User: The target is a siderophore-interacting protein from Asaia, possibly a single domain of it: MGGPKASNIPHERLTSHLLIADDTGLPAIARTLEELSPEHSAVVVLDTQESDKTYPLTSRAWVDLFRCDRAAGQSLADLLRLVVLPATETLNVWIAAEIDTVRALRDHLVNEEAIPRNRIRAAGYWRRNTEAAGARVDD

The starting binder is a nanobody: DVQLVESGGGLVQPGGSLRLSCAASESDFSRYKMAWYRQGPGEQRELVAVITPVGLTYYADSVKGRFTISRDNAKNMVYLLMSNLRPEDTAVYYCNRRPNRPWGQGTQVTVSS

In silico complex, binder last:
């Protein structure tokens, strides 16, 4: 179990979700959204390419979606400063992104947004080899 | 106990413009991000735009280039200038600073020929 131990807080009290993804983590966040209860709410923050705007993001929960403006050079950290965050006492955070991005976002959320580390789950992916190799992954 | 009063809605033809206003009663209004949301008939509420205390903005893809959010911190006001309106913009529009806070009455915008 990597990352913070959200299990210290009963899951039924974590009714608000902040879900953050880049291209590498988009499918994981989409799956998480599909599993949320109708009584829950989610703020989804994405840094994905334009072609991914049609990627299905369905949920029974109330969802507010924010997308980075890549043409303007907006990073996930920049966008997070614009996002209206839920109250921390019911907040669950999930980050699914390239590993260096995960590290930077976790530090940002803890240091700038004062979110406890035990509220943040993260899945990190390696992109450099796959992107640079091309033939190994992106044929 | 917090009041958000939306106004400026109405009936307009496609391609028209409207300016919505949001009056907030909180004395510390200038410290909060403010957002506009909308809810069409039979639909869930969706985010339209956000503005930070220092004036940085975010827009949903469906309204980028057509809507402009602004604020006047001295007057505790947030505005939404809507241009090139389309029938799908028909909705009740709400302002709020957080999704879990009480909603105001909203203001109806109807785009119809």
């Amino acid at each position: 179990m990597g990352g913070p131990k959200a299990s210290n807080i009963p899951h039924e009290r974590l009714t608000s979700h902040l879900l953050i993804a880049d291209d590498t983590g988009l499918p994981a966040i989409a799956r998480t959204l599909e599993e949320l209860s109708p009584e829950h709410s989610a703020v989804v923050v994405l840094d994905t390419q334009e072609s991914d705007k049609t990627y299905p993001l369905t949920s029974r929960a109330w969802v507010d979606l924010f997308r980075c403006d890549r043409a303007a050079g907006q990073s996930l950290a920049d966008l997070l400063r614009l996002v209206v965050l839920p109250a921390t006492e019911t907040l669950n955070v999930w980050i699914a992104a390239e590993i260096d991005t995960v590290r930077a976002l976790r530090d940002h959320l803890v240091n700038e947004e004062a979110i406890p580390r035990n509220r943040i789950r993260a899945a990190g992916y390696w992109r450099r080899n796959t992107e640079a190799a091309g033939a190994r992954v992106d044929d | 106990d917090v009041q958000l009063v939306e106004s400026g809605g109405g009936l307009v033809q496609p391609g028209g413009s409207l300016r919505l206003s949001c009056a907030a009663s909180e004395s510390d209004f200038s410290r909060y991000k403010m957002a506009w949301y909308r809810q069409g008939p039979g639909e869930q509420r969706e985010l339209v735009a956000v503005i930070t205390p220092v004036g940085l903005t975010y827009y949903a893809d469906s309204v980028k280039g057509r809507f402009t959010i602004s604020r006047d911190n001295a007057k505790n006001m947030v505005y939404l200038l809507m241009s090139n309106l389309r029938p799908e913009d028909t909705a009740v529009y709400y302002c709020n600073r957080r999704p879990n806070r009480p909603w105001g009455q909203g203001t109806q915008v109807t785009v119809s020929s």

Where does it sit?

Reply: All structures and binding effects here are computed, not measured, and numbering runs sequentially along each chain. The nanobody covers a target strand bearing Trp62, Asp64 and Phe66, a helix bearing Leu79 and Leu82, and the following loop around Val84.

User: In the first trial, does Lys33→Arg + Tyr58→Ser increase binding, decrease it or leave it unchanged?

Reply: Predicted binding decreases. Lys33, in the binder's CDR1, hydrogen-bonds to the backbone of target Arg81 and Val83 and lies against Leu82, Val83 and Val84. Tyr58, in CDR2, rests on target Phe66, Leu79 and Leu82 and hydrogen-bonds to Arg67's backbone. The variant cannot be placed reliably, and neither mutation can be blamed alone.

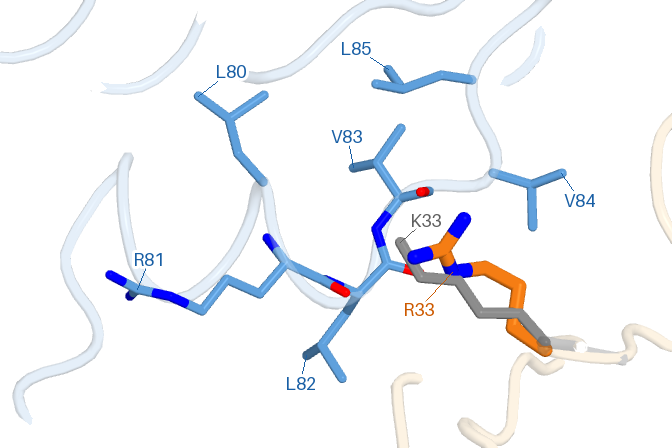
Lys33→Arg overlaid on the earlier pose near target Arg81 to Val84, with the old side chain gray, the new one orange and target residues blue. Throughout, dashed lines are the polar contacts of just the one model drawn; a bond that most other predictions lack is treated as absent in the text.

User: Should I prioritize Tyr58→Asn?

Reply: No, predicted binding falls, again without a dependable pose. Asparagine can form hydrogen bonds, but probably cannot replace the ring covering the target's hydrophobic Phe66, Leu79 and Leu82.

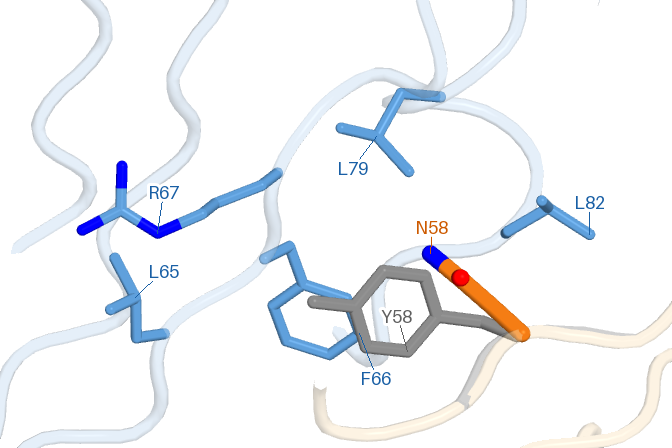
Tyr58→Asn overlaid on the earlier pose near target Phe66, Arg67, Leu79 and Leu82.

User: Suppose we introduce Leu56→Phe. Is binding predicted to drop?

Reply: Yes, it is. This CDR2 leucine only grazes target Leu82, and with phenylalanine the binder's placement becomes uncertain. There may be too little room for a ring.

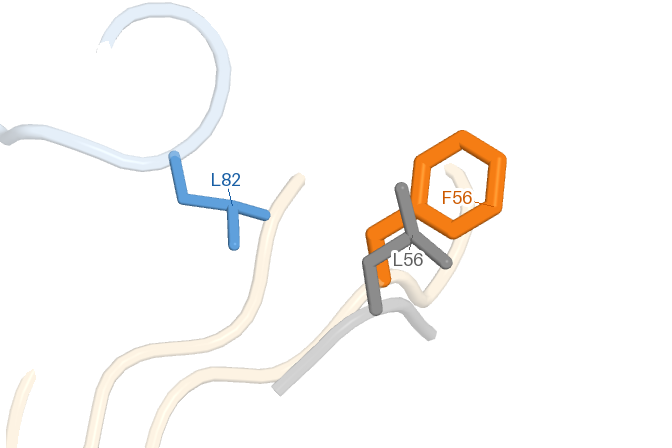
Leu56→Phe beside target Leu82.

User: Is Leu56→Gly likely to be harmful?

Reply: No, it is predicted to help, and this variant replaces the start as the incumbent. Glycine also just brushes target Leu82, so contacts do not explain the gain. Less bulk or a freer backbone may suit CDR2, which would also fit the phenylalanine result.

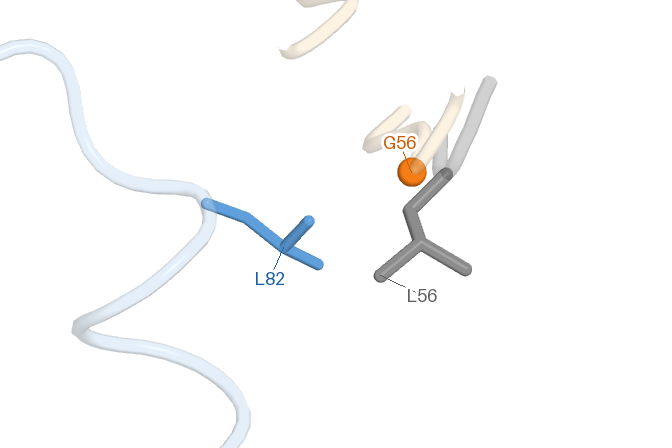
Leu56→Gly beside target Leu82.

User: Is Arg98→Pro a downgrade from the incumbent?

Reply: Yes, a large predicted downgrade. Arg98, in CDR3, lies against target Val84 and Ala87, whereas the proline variant has no trustworthy pose. Proline removes the long side chain and constrains the backbone, and either change could matter.

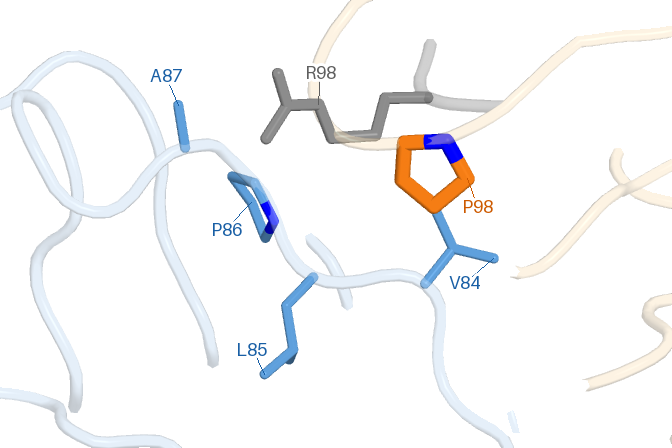
Arg98→Pro overlaid on the earlier pose near target Val84 to Ala87.

User: How would you classify the effect of Asn100→Glu?

Reply: As a large increase in predicted binding, making this the incumbent. The CDR3 asparagine hardly reaches target Ser16 and Ala87. Glutamate hydrogen-bonds to Ser16 and to Ala87's backbone, and sits against Pro86. Its extra length probably brings a good hydrogen-bond acceptor within reach.

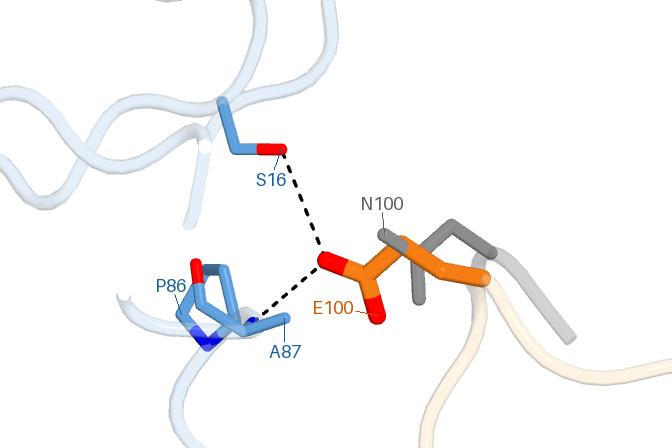
Asn100→Glu with target Ser16, Pro86 and Ala87.

User: Does Val54→Gly + Pro99→Arg deserve priority?

Reply: Yes, predicted binding rises, and both mutations carry forward. Position 54, in CDR2, makes no lasting target contact either way. In CDR3, Pro99 only skims target Asp64 and Val84, while arginine forms a salt bridge with Asp64, lies against it and Trp62, and hydrogen-bonds to the backbone of Ala42 and Trp62.

The binder's framework also gains contacts with target Trp62, a backbone hydrogen bond from Arg45 and packing from Trp103. Arginine looks the likelier contributor, but this trial does not separate the two mutations.

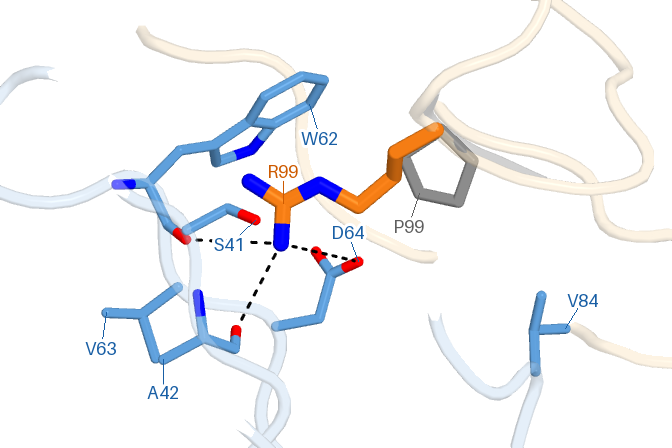
Pro99→Arg with target Ala42, Trp62, Asp64 and Val84.

User: With Arg31→Lys, would binding be expected to drop?

Reply: No, it is predicted to stay level, so the incumbent stands. Neither residue at this CDR1 position engages the target steadily, and the positive charge is preserved.

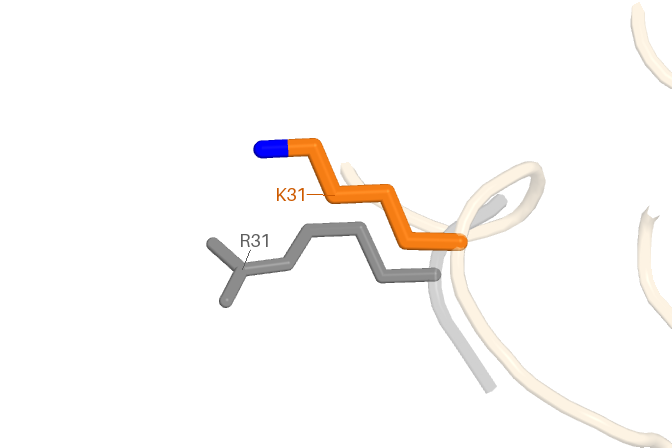
Arg31→Lys, with no target residue near enough to draw.

User: Would Arg99→Tyr hurt binding?

Reply: Yes, it is likely to be very harmful. Tyrosine settles against target Val43, Trp62 and Pro86, but gives up the Asp64 salt bridge and both hydrogen bonds to the target backbone. The binder's Arg98 also loses contact with target Pro86 and Ala87. Aromatic packing apparently cannot substitute for arginine's charge and hydrogen-bond donors here.

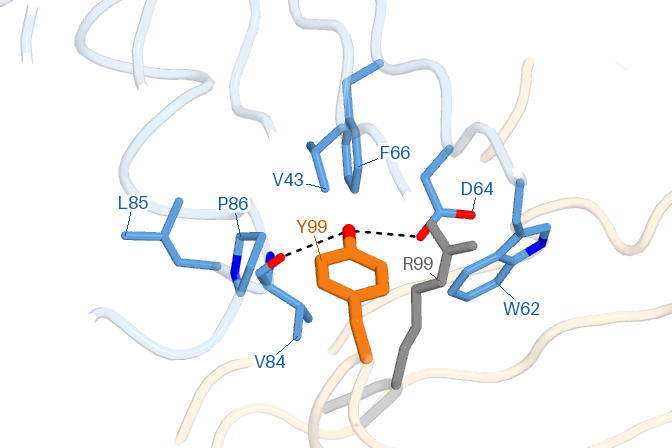
Arg99→Tyr with target Val43, Trp62, Asp64 and Pro86.

User: Should Arg97→Glu count as a downgrade?

Reply: No, it is predicted to be a lateral move, and Arg97 stays. Either residue at this CDR3 position only brushes target Val84, which may explain why reversing the charge is tolerated. Binder Arg98 loses its packing with target Pro86 and Ala87, and Glu100 with Pro86, at no evident cost. Those losses alone therefore seem unlikely to explain the previous trial.

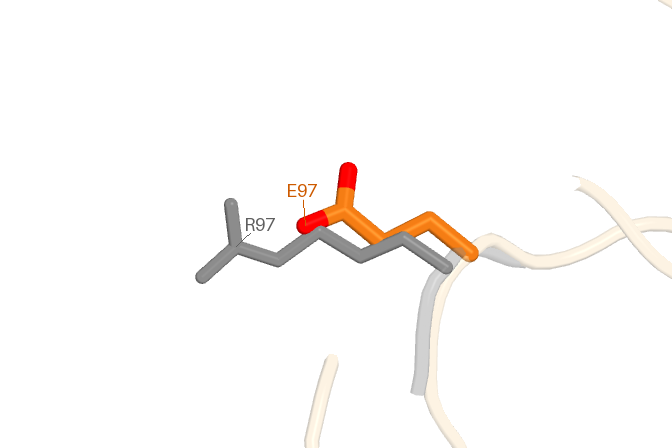
Arg97→Glu, with no target residue in drawing range.

User: Does Tyr58→Glu raise binding, lower it or leave it alone?

Reply: It lowers predicted binding sharply, and no reliable pose emerges. Glutamate removes the ring and would put a charge against target Phe66, Leu79 and Leu82. As with asparagine, a smaller polar side chain seems a poor match for that hydrophobic patch.

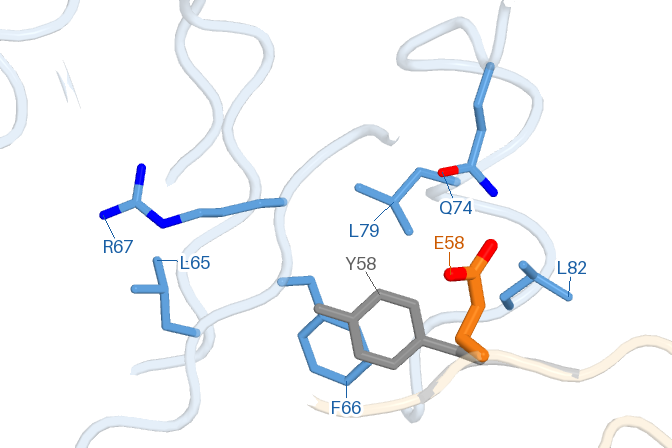
Tyr58→Glu overlaid on the earlier pose near target Phe66, Arg67, Leu79 and Leu82.

User: Should Lys33→Asp + Arg98→Leu be high on my list?

Reply: No, predicted binding falls steeply. Aspartate loses lysine's hydrogen bonds to the backbone of target Arg81 and Val83 and touches only Val84. Leucine leaves target Val84, Pro86 and Ala87 for Asp64 and Phe66.

The binder shifts, and its Tyr37 now meets target Trp62 and hydrogen-bonds to Asp64. However, binder Arg45 loses its hydrogen bond to Trp62, Val50 parts from Val84, and Tyr58 from Leu82. The mutations' separate shares are unknown.

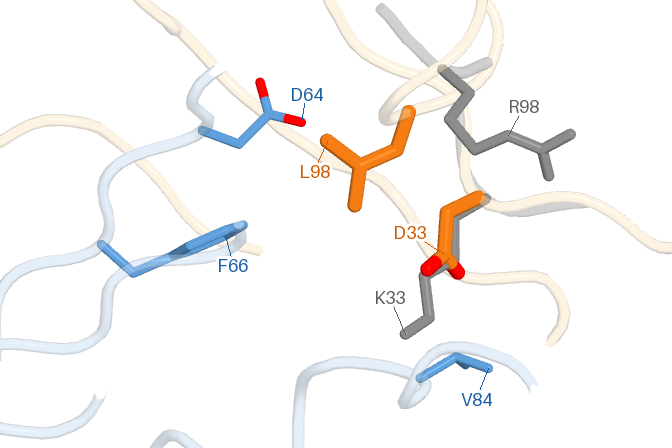
Lys33→Asp + Arg98→Leu near target Asp64, Phe66 and Val84, with the old binder overlaid on the new pose.

User: Assume Tyr32→His. Does predicted binding drop?

Reply: No, it stays about the same, and the incumbent is kept. Although next to the binder's Lys33, this CDR1 position has no persistent target contact with either ring.

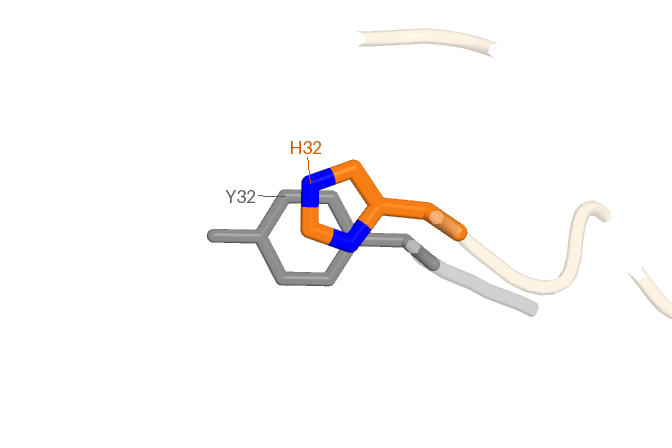
Tyr32→His, with no target residue close enough to show.

User: Is Thr57→Val likely to do harm?

Reply: No, it is likely neutral, and Thr57 is retained. The two similarly shaped residues make only glancing contact from CDR2 with target Leu82, so the hydroxyl seems dispensable. Binder Glu100 loses its packing with target Pro86, again without apparent cost.

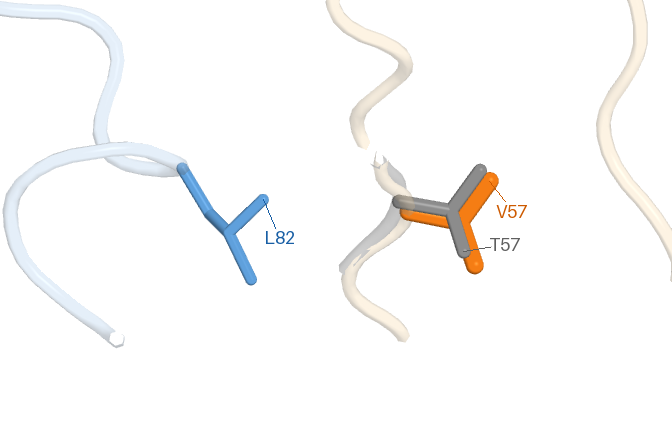
Thr57→Val beside target Leu82.

User: Would Lys33→Tyr be a step down from the incumbent?

Reply: Yes, a large one in the predictions. Tyrosine still lies against target Leu82, Val83 and Val84 and hydrogen-bonds to Arg81's backbone, but the bond to Val83 disappears. Binder Val50 also loses target Val84, and Arg98 loses Pro86 and Ala87. Lysine's flexible, charged tip probably serves the backbone carbonyls at this helix end better than a rigid ring with one hydroxyl.

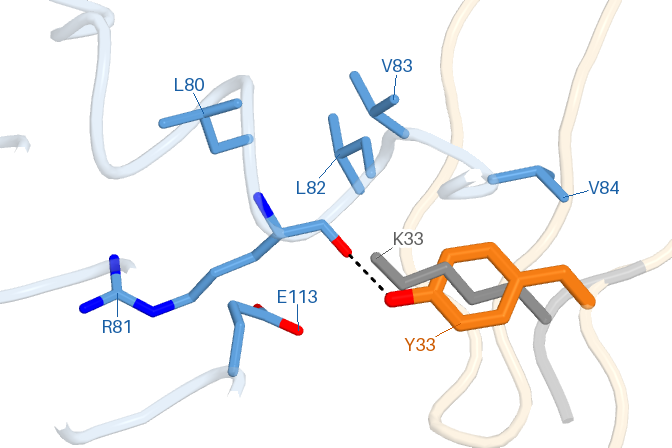
Lys33→Tyr with target Arg81, Leu82, Val83 and Val84.

User: Which design comes out best overall?

Reply: The one carrying Val54→Gly + Leu56→Gly + Pro99→Arg + Asn100→Glu: DVQLVESGGGLVQPGGSLRLSCAASESDFSRYKMAWYRQGPGEQRELVAVITPGGGTYYADSVKGRFTISRDNAKNMVYLLMSNLRPEDTAVYYCNRRRERPWGQGTQVTVSS

Its predicted binding is far better than the start's, and its interface is modelled with confidence.

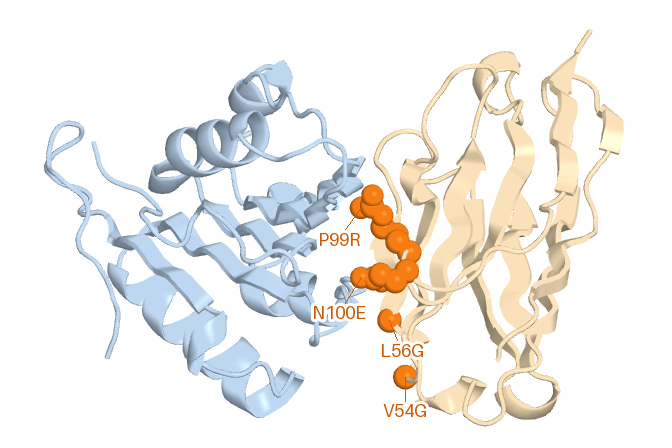
The final complex, with the target pale blue, the binder pale orange and side chains that differ from the start as orange spheres.

User: What does this target want from a binder?

Reply: The predictions favor tyrosine at binder position 58, covering target Phe66, Leu79 and Leu82, and lysine at 33, bonding to the backbone of target Arg81 and Val83. In CDR3, they favor Arg98 along the target's Val84 loop, Arg99 paired with target Asp64, and Glu100 reaching target Ala87's backbone. Glu100's bond to Ser16 is absent from the final model, so it is less certain.

Binder Leu47, Val50 and Thr52 add packing around target Phe66 and Leu82, while Gln44, Arg45 and Trp103 meet target Trp62, and Asp61 pairs with target Lys53. These positions go untested.

Glycine is favored at binder position 56, and positions 31, 32, 57 and 97 tolerate the substitutions tried. The predictions argue against smaller polar residues at 58, proline at 98, and aromatic rings at 33, 56 or 99.